The binder covered a mostly helical face of an RNA polymerase sigma factor from Carboxylicivirga, where aromatic and aliphatic side chains lay among charged and polar ones. The target sequence may represent one domain of the protein.

Target sequence: MKKTTEEILILKSKAGNARAYGQLVERYSQFCFSIVFRLMHVRVDAEDVVQEAFISAWNKLKKFDPKKGKFSTWLYAIATRLAIDTIRKRKVLLSLSEKEMELQYTDPYAKLENEENEKLLMFAMHRLTELQKLVFVLREIEEMSVDEVVAISELTPKQIKDNLYVARKQVKQLLMKHVI

Starting minibinder, 93 residues: MTVEELNEKLKKENAEALAEHFIGLSGLSGDILEDVYNFVLAVLREEDDENKAWSRIGAFAGQYLDEESLFAFKTNFRVLFKDREKKVKEAAQ

Computed backbone of the complex, before any changes:
Amino acid sequence: MKKTTEEILILKSKAGNARAYGQLVERYSQFCFSIVFRLMHVRVDAEDVVQEAFISAWNKLKKFDPKKGKFSTWLYAIATRLAIDTIRKRKVLLSLSEKEMELQYTDPYAKLENEENEKLLMFAMHRLTELQKLVFVLREIEEMSVDEVVAISELTPKQIKDNLYVARKQVKQLLMKHVI
Amino acid sequence: MTVEELNEKLKKENAEALAEHFIGLSGLSGDILEDVYNFVLAVLREEDDENKAWSRIGAFAGQYLDEESLFAFKTNFRVLFKDREKKVKEAAQ
Repeated sequence: MKKTTEEILILKSKAGNARAYGQLVERYSQFCFSIVFRLMHVRVDAEDVVQEAFISAWNKLKKFDPKKGKFSTWLYAIATRLAIDTIRKRKVLLSLSEKEMELQYTDPYAKLENEENEKLLMFAMHRLTELQKLVFVLREIEEMSVDEVVAISELTPKQIKDNLYVARKQVKQLLMKHVI
Repeated sequence: MTVEELNEKLKKENAEALAEHFIGLSGLSGDILEDVYNFVLAVLREEDDENKAWSRIGAFAGQYLDEESLFAFKTNFRVLFKDREKKVKEAAQ
């Protein structure tokens, strides 16, 4: 019987093997961070959300069914929900306290060759709603299928299409304003 | 098994898992595995606070791991630390 390395790690992790789970963390932590950071724009918050997502996934791992979907898709659903919930709570708290948040437009773990393009894109995305940004990141940047985005976001295909249309238009307009 | 015995058992299991994870990430010789295990276990025994424990373990690990590996190692450390806290709390109830 041939199983992939990932399938073996998932089986061992479901059985409580913390060493196997550490390898899943190694495999997915950077990509998970990339997604979350593009939503949150604050390194410390994105790191906390990613860590919380892996903790939550570990506690829920017995409920994960590999026949129904990829572990990565399931993990990203957990992480993006935590990110959006955190963003929404922070907006309420900031309005009550009149505090401001310093946003970061460069992924601290990204390769340097596209840093200026990434910064401009992240700046353009900042003006999007949480759902517009989520759909844009998953569909346009990460090139996930509609089915994967449905599984991650719980949006309908129509909601994904509508949010993506608006997101693309707004990002294009902001990039056109900053072209030199 | 007492709550204290469970806590000690989990510290040992976590130290073993973290030492193996560190060796895998760092690429250092497995010959030092027991030394890393004993160090991590000593920290877990001495520090009840997650952040204080990480301050010591992370300072050690950061000498050998790049930023990407250290982030993954820290994530695993936090998972295991919180898992132990949860199990010990549940056993005390």

Two binder helices made the contacts. Helix 1 offered Glu16 and Glu20 to the target's Arg19, and Leu25 to its Glu26. Helix 4 ran from the target's Gln30 and Phe33, past Phe54, to Trp58. All structures and effects on binding were computed, and none was measured. Each variant was compared with the parent sequence, meaning the best design up to that point.

## Variant 1: position 24

Mutating glycine 24 to arginine in helix 1 was predicted to strengthen binding. Glycine had made no steady contact, whereas arginine lay against the target's Gln23 and formed a salt bridge with its Glu26. A long, positive side chain apparently suited this acidic spot. Arg24 entered the parent sequence.

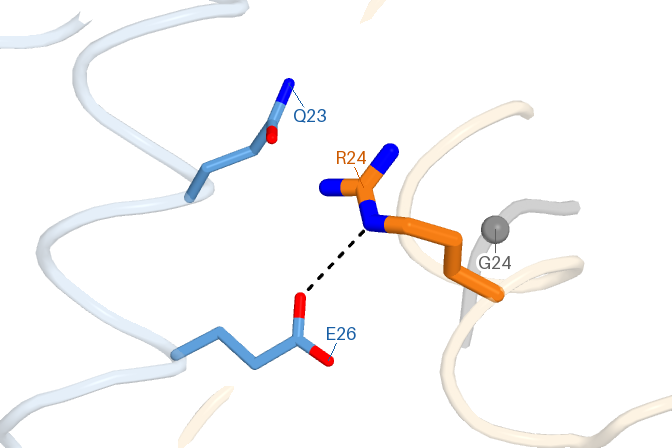
Glycine 24 to arginine beside Gln23 and Glu26, with the old residue in gray, the new one in orange and the target's residues in blue. These views use one predicted model apiece and draw its polar contacts as dashes; the text counts only contacts that most of the models share.

## Variant 2: positions 21 and 71

Histidine 21 to asparagine, combined with phenylalanine 71 to tryptophan, underperformed in silico and was dropped. His21 had only grazed the target's Gly22 and Glu26, but Phe71, in helix 4, had nestled among its Ser29, Phe33, Glu47, Val50, Gln51 and Tyr109. The variant could not be placed reliably. Tryptophan may have been too bulky, though either mutation could have been responsible.

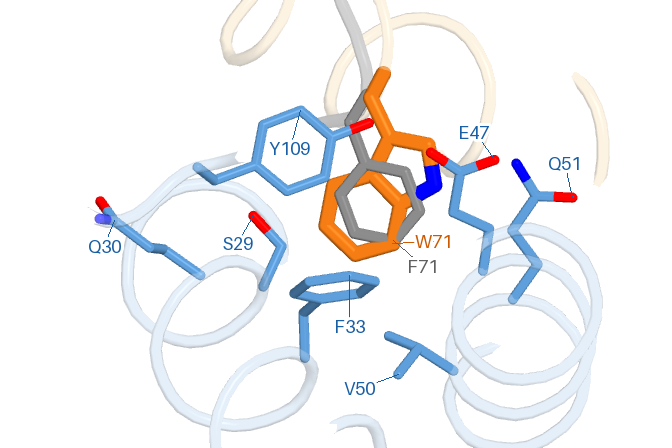
Phenylalanine 71 to tryptophan among the target's Ser29, Phe33, Glu47, Val50, Gln51 and Tyr109.

## Variant 3: positions 25 and 74

Predicted affinity decreased sharply with leucine 25 to arginine and lysine 74 to leucine. Leu25 had rested on the target's Glu26, and Lys74 had brushed its Gln51. Although arginine might in principle pair with that glutamate, no dependable binding arrangement emerged, and the two effects could not be separated. Neither mutation was kept.

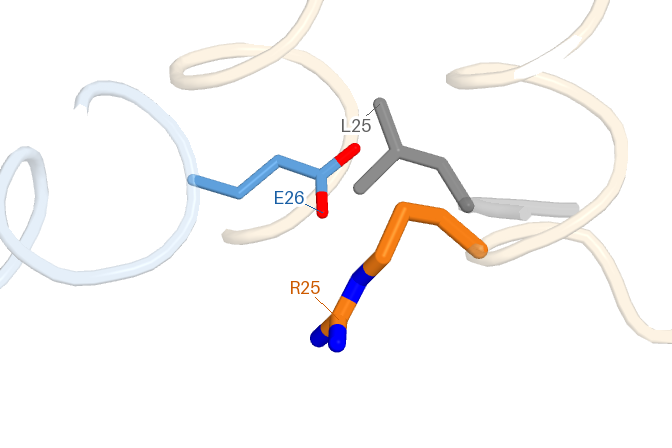
Leucine 25 to arginine next to the target's Glu26.

## Variant 4: positions 71 and 72

The variant carrying phenylalanine 71 to isoleucine and alanine 72 to glutamate scored far below the parent sequence and was discarded. Its position on the target was uncertain. Isoleucine removed a well-surrounded ring, while glutamate put a negative charge where Ala72 had skimmed the target's Val25, Glu26 and Ser29. Lost packing and charge repulsion were both plausible causes.

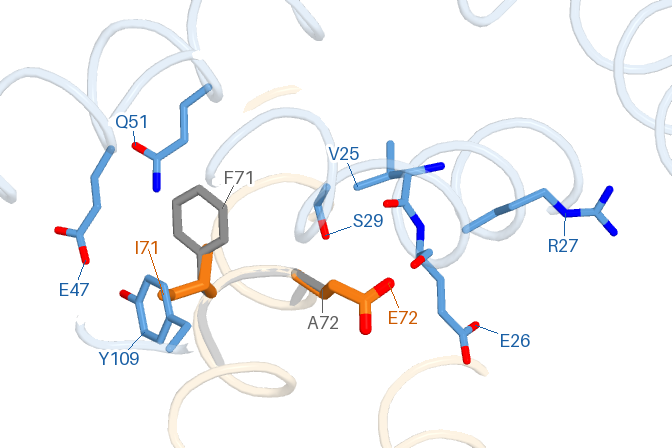
Phenylalanine 71 to isoleucine and alanine 72 to glutamate, laid onto the parent's pose near the target's Val25, Glu26, Ser29, Glu47, Gln51 and Tyr109.

## Variant 5: positions 17 and 74

Together, alanine 17 to leucine and lysine 74 to methionine were predicted to weaken binding greatly, and neither was retained. The original residues had only marginal contact with the target's Arg19 and Gln51, respectively, and the variant gave no trustworthy complex. Those faint contacts did not explain so large a loss.

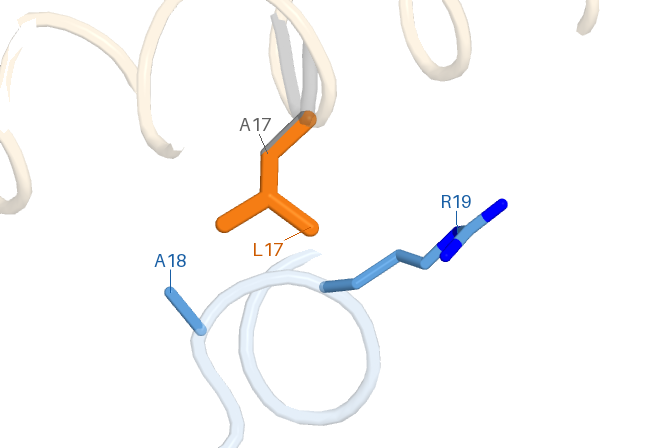
Alanine 17 to leucine, laid onto the parent's pose by the target's Ala18 and Arg19.

## Variant 6: position 86

Changing lysine 86 to histidine lowered predicted affinity, so lysine stayed. Far along helix 4, it had just reached the target's Asn59, while the shorter histidine held no consistent contact. Reach or charge may have mattered, although the lost contact was tenuous.

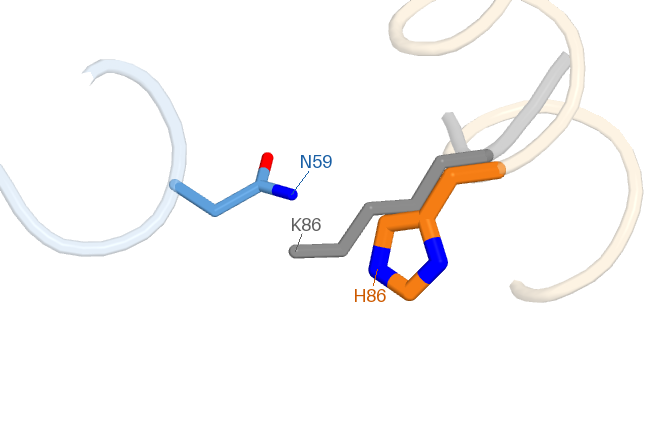
Lysine 86 to histidine near the target's Asn59.

## Variant 7: position 21

With histidine 21 to glutamine, the design outperformed the parent sequence in silico by a wide margin. Histidine had hardly engaged the target's Gly22 and Glu26. Glutamine hydrogen-bonded to the Gly22 backbone and to Glu26, and also lay against the latter. Its flexible amide probably reached partners that the rigid ring could not. The binder's Leu80 lost its packing on the target's Ala18, but Gln21 was carried forward.

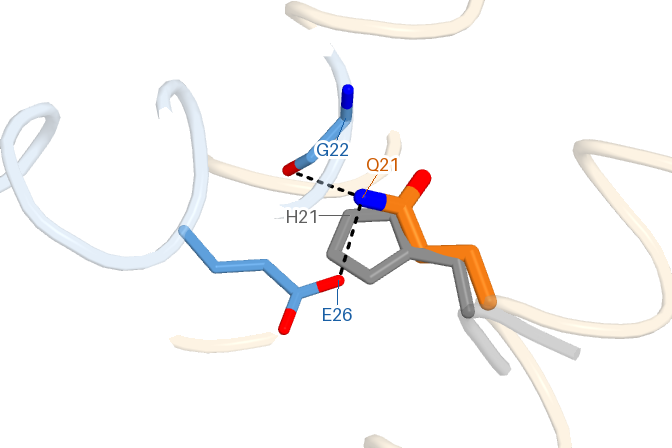
Histidine 21 to glutamine beside the target's Gly22 and Glu26.

## Variant 8: positions 72 and 86

Alanine 72 to glycine, paired with lysine 86 to arginine, scored well below the parent sequence and was set aside. Gly72 stayed in light contact with the target's Val25 and Ser29 but no longer Glu26, and Arg86 met its Asn59 as faintly as lysine had. The binder's Gln21 lost its hydrogen bond to the target's Gly22 backbone. Glycine may have loosened helix 4, but its effect was not isolated.

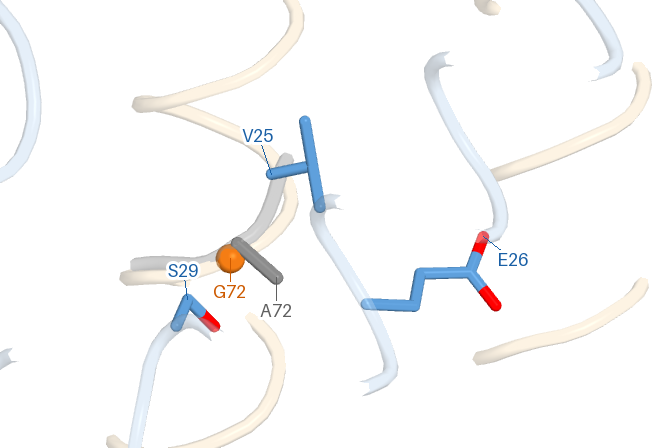
Alanine 72 to glycine near the target's Val25, Glu26 and Ser29.

## Variant 9: position 17

Alanine 17 to phenylalanine caused a steep decrease in predicted affinity and was not adopted. The ring pressed against the target's Arg19 and Gly22, and the binder's Asn76 gained a hydrogen bond to the Gly22 backbone and packing on Gly22 and Val25. However, the binder's Glu20 no longer packed against Arg19, Gln21 lost its backbone hydrogen bond, and Arg24 came off the target's Gln23. Bulk here seemed to unseat helix 1, which would also fit the earlier leucine variant.

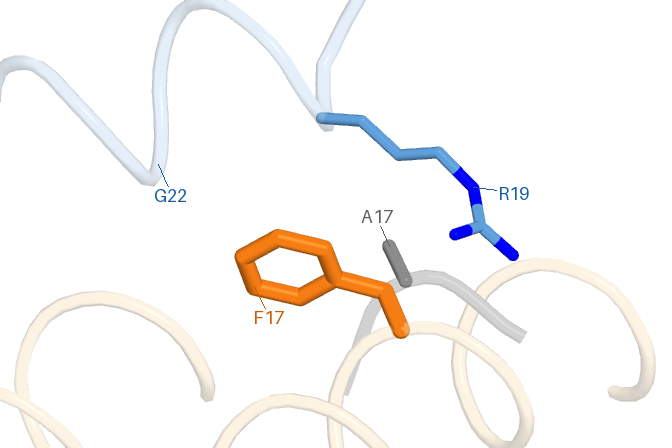
Alanine 17 to phenylalanine against the target's Arg19 and Gly22.

## Variant 10: position 80

Mutating leucine 80 to glutamate was predicted to weaken binding considerably, and leucine remained. Both side chains made only glancing contact with the target's Ala18, so the contacts did not account for the result. A charge may have been costly in these nonpolar surroundings.

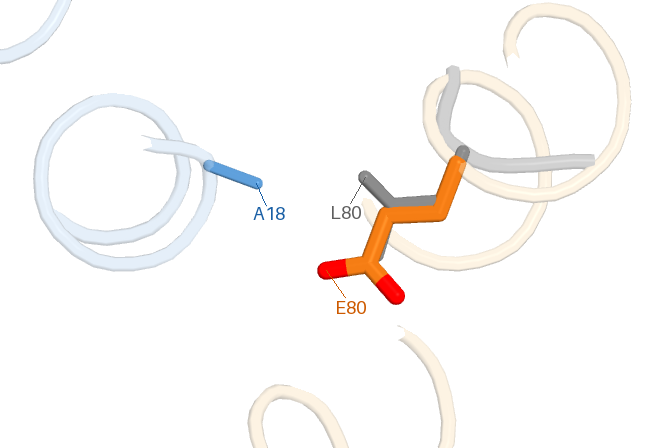
Leucine 80 to glutamate near the target's Ala18.

## Variant 11: position 72

Alanine 72 to serine underperformed in silico and was left behind. The hydroxyl made a hydrogen bond to the target's Ser29, which alanine had only brushed, but the binder's Gln21 lost its bond to the target's Gly22 backbone. The new bond apparently did not compensate for a disturbance of the neighboring helix.

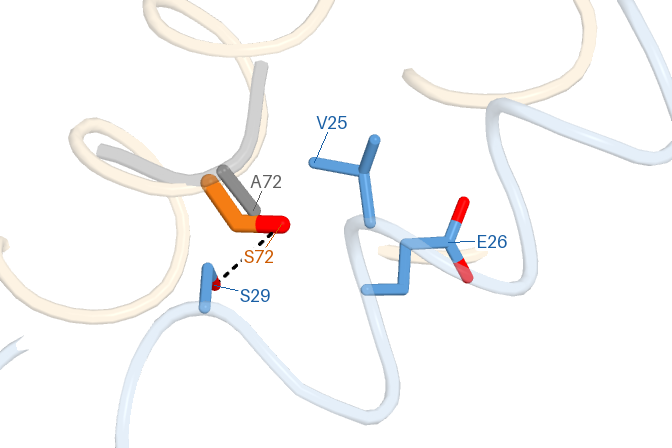
Alanine 72 to serine by the target's Val25, Glu26 and Ser29.

## Variant 12: position 24

Predicted affinity fell markedly on changing arginine 24 to tyrosine, so arginine was kept. Tyrosine leaned on the target's Glu26 but gave up the salt bridge and the contact with its Gln23. As in variant 9, the binder's Asn76 engaged the target's Gly22 and Val25 while Gln21 lost its backbone hydrogen bond. Packing seemed a poor substitute for a positive charge.

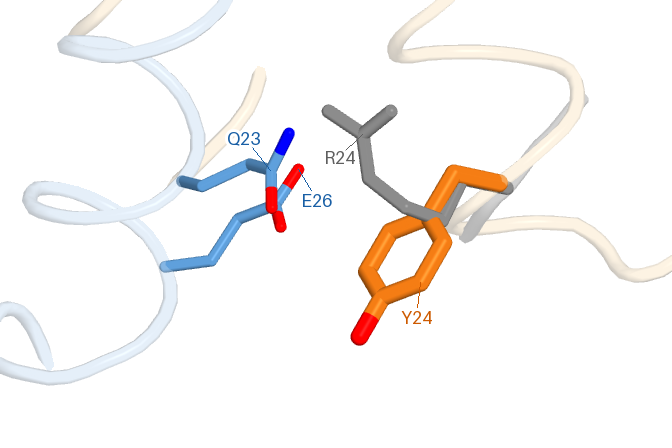
Arginine 24 to tyrosine beside the target's Gln23 and Glu26.

## Variant 13: positions 20 and 83

Glutamate 20 to arginine with aspartate 83 to glutamate scored far below the parent sequence and went no further. Arg20 still lay against the target's Arg19, but like charges now stood where a salt bridge had been. Glu83 preserved aspartate's hydrogen bond and packing with the target's Trp58. The binder's Leu80 regained the target's Ala18, while Gln21 lost its backbone hydrogen bond. Repulsion was the likelier cause, though it was not tested alone.

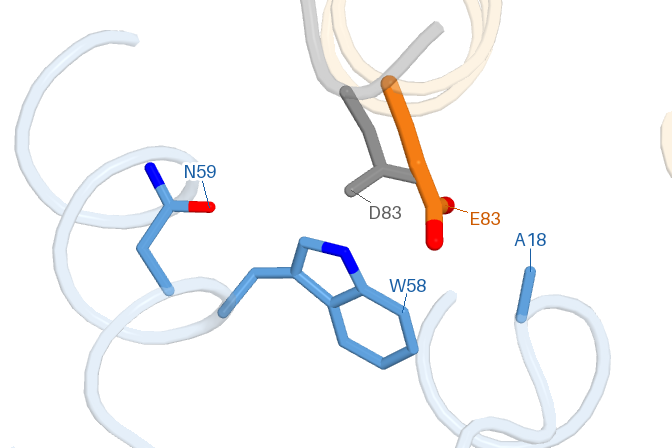
Aspartate 83 to glutamate near the target's Ala18, Trp58 and Asn59.

## Variant 14: positions 20 and 71

The combination of glutamate 20 to serine and phenylalanine 71 to tyrosine underperformed badly in silico and was rejected. No reliable placement was found. Serine could not reproduce the salt bridge to the target's Arg19, and tyrosine added a hydroxyl to a ring closely surrounded by the target's Phe33, Val50 and their neighbors. Either could have contributed.

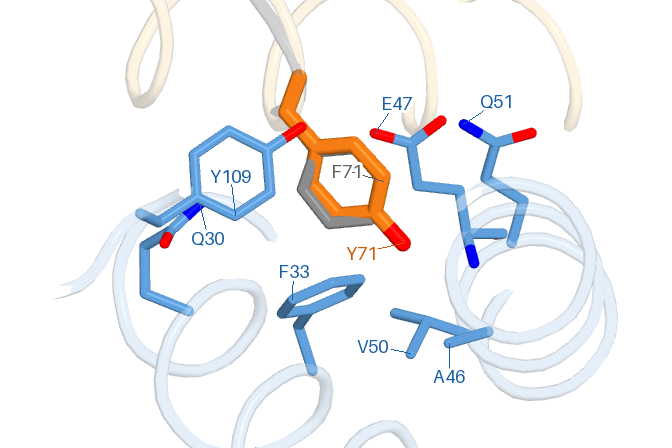
Phenylalanine 71 to tyrosine, laid onto the parent's pose among the target's Gln30, Phe33, Glu47, Val50, Gln51 and Tyr109.

## Variant 15: position 24

Arginine 24 to methionine was predicted to weaken binding severely and was not kept. The complex was too uncertain for new contacts to be assigned. Methionine is long and flexible but, like glycine and tyrosine, cannot form a salt bridge with the target's Glu26, again suggesting that charge mattered.

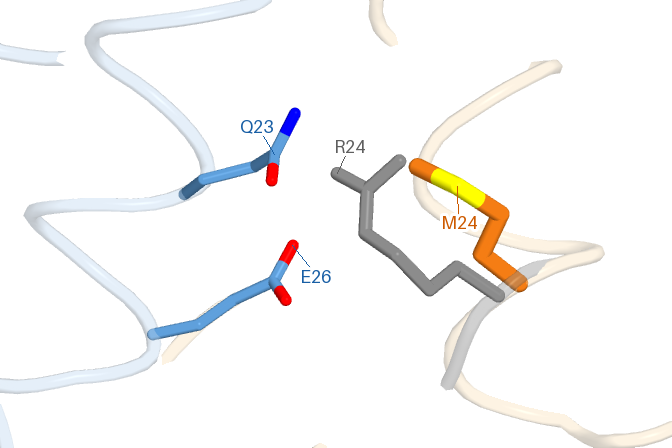
Arginine 24 to methionine, laid onto the parent's pose by the target's Gln23 and Glu26.

## Variant 16: position 79

A large decrease in predicted affinity followed the mutation of valine 79 to arginine, leaving the parent sequence unchanged. Valine had sat among the target's Tyr21, Phe54, Ile55 and Trp58, whereas the variant had no convincing bound position. This hydrophobic patch probably could not accommodate a long, charged side chain.

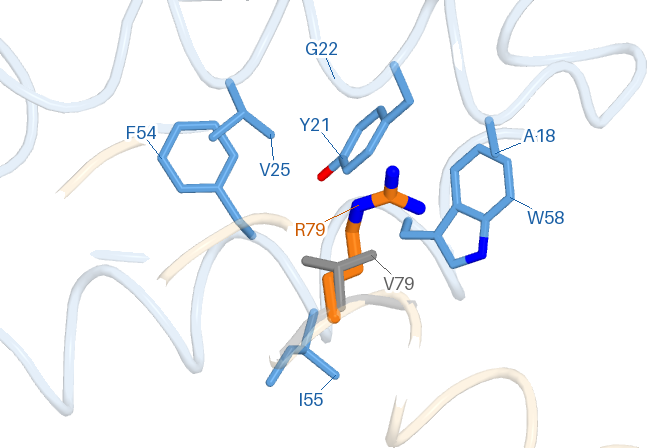
Valine 79 to arginine, laid onto the parent's pose near the target's Tyr21, Phe54, Ile55 and Trp58.

## Variant 17: positions 68 and 76

Glutamate 68 to glutamine, together with asparagine 76 to tyrosine, outperformed the parent sequence in silico. Gln68 kept its contacts with the target's Gln30 and Tyr109 and added a hydrogen bond to the Tyr109 backbone. Asn76 had only skirted the target's Tyr21, Gly22 and Val25, while Tyr76 covered its Ala18, Gly22 and Val25 and hydrogen-bonded to the Ala18 backbone. An amide can donate a hydrogen bond, and a ring can cover small residues, so either mutation could have helped. Both were carried forward.

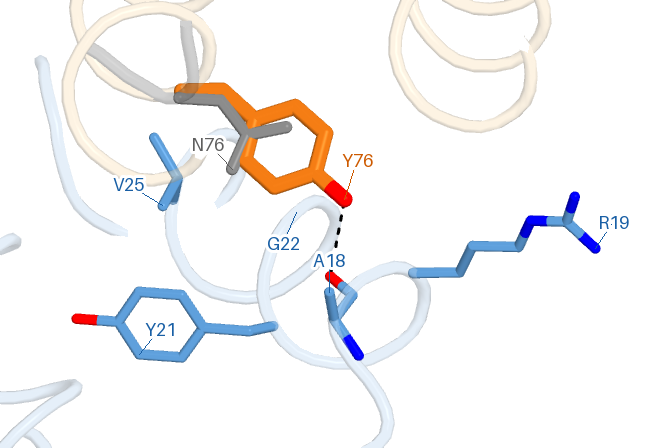
Asparagine 76 to tyrosine by the target's Ala18, Tyr21, Gly22 and Val25.

## The resulting design

Variant 17 was the best overall, combining Gln21, Arg24, Gln68 and Tyr76. It scored far above the starting design, and its interface was predicted with confidence.

Final sequence: MTVEELNEKLKKENAEALAEQFIRLSGLSGDILEDVYNFVLAVLREEDDENKAWSRIGAFAGQYLDEQSLFAFKTYFRVLFKDREKKVKEAAQ

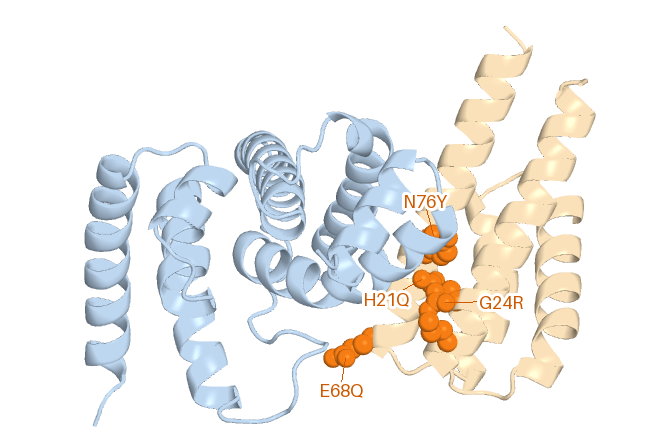
The whole final complex, with the target in pale blue, the binder in pale orange and the side chains that differ from the start as orange spheres.

## What the predictions favored

On helix 1, the predictions favored polar side chains matched to the target: glutamates at 16 and 20 for its Arg19, glutamine at 21 for its Gly22 backbone and Glu26, and arginine at 24 for Glu26, against which Leu25 also rested.

On helix 4, they favored compact, nonpolar Val79 in the patch formed by the target's Tyr21, Phe54, Ile55 and Trp58. Phe71 sat against the target's Phe33 and Val50, and every variant replacing it fared worse, though each carried a second mutation. Gln68 and Tyr76, favored as a pair, bonded to the target's backbone. Other modelled contacts were never tested alone: the binder's Thr75 packed on Val25, Gln51 and Phe54, its Asp83 hydrogen-bonded to Trp58, and salt bridges joined its Glu67 to Arg43 and its Arg78 to Asp48 and Glu52.

The predictions disfavored bulk at binder position 17, neutral residues at 24, arginine at 79, glutamate at 80, histidine at 86 and, less certainly, loss of the acid at 20. Alanine remained the preferred residue at 72. New contacts did not ensure a predicted gain, and every variant seen to lose Gln21's hydrogen bond to the target's Gly22 backbone scored below its parent.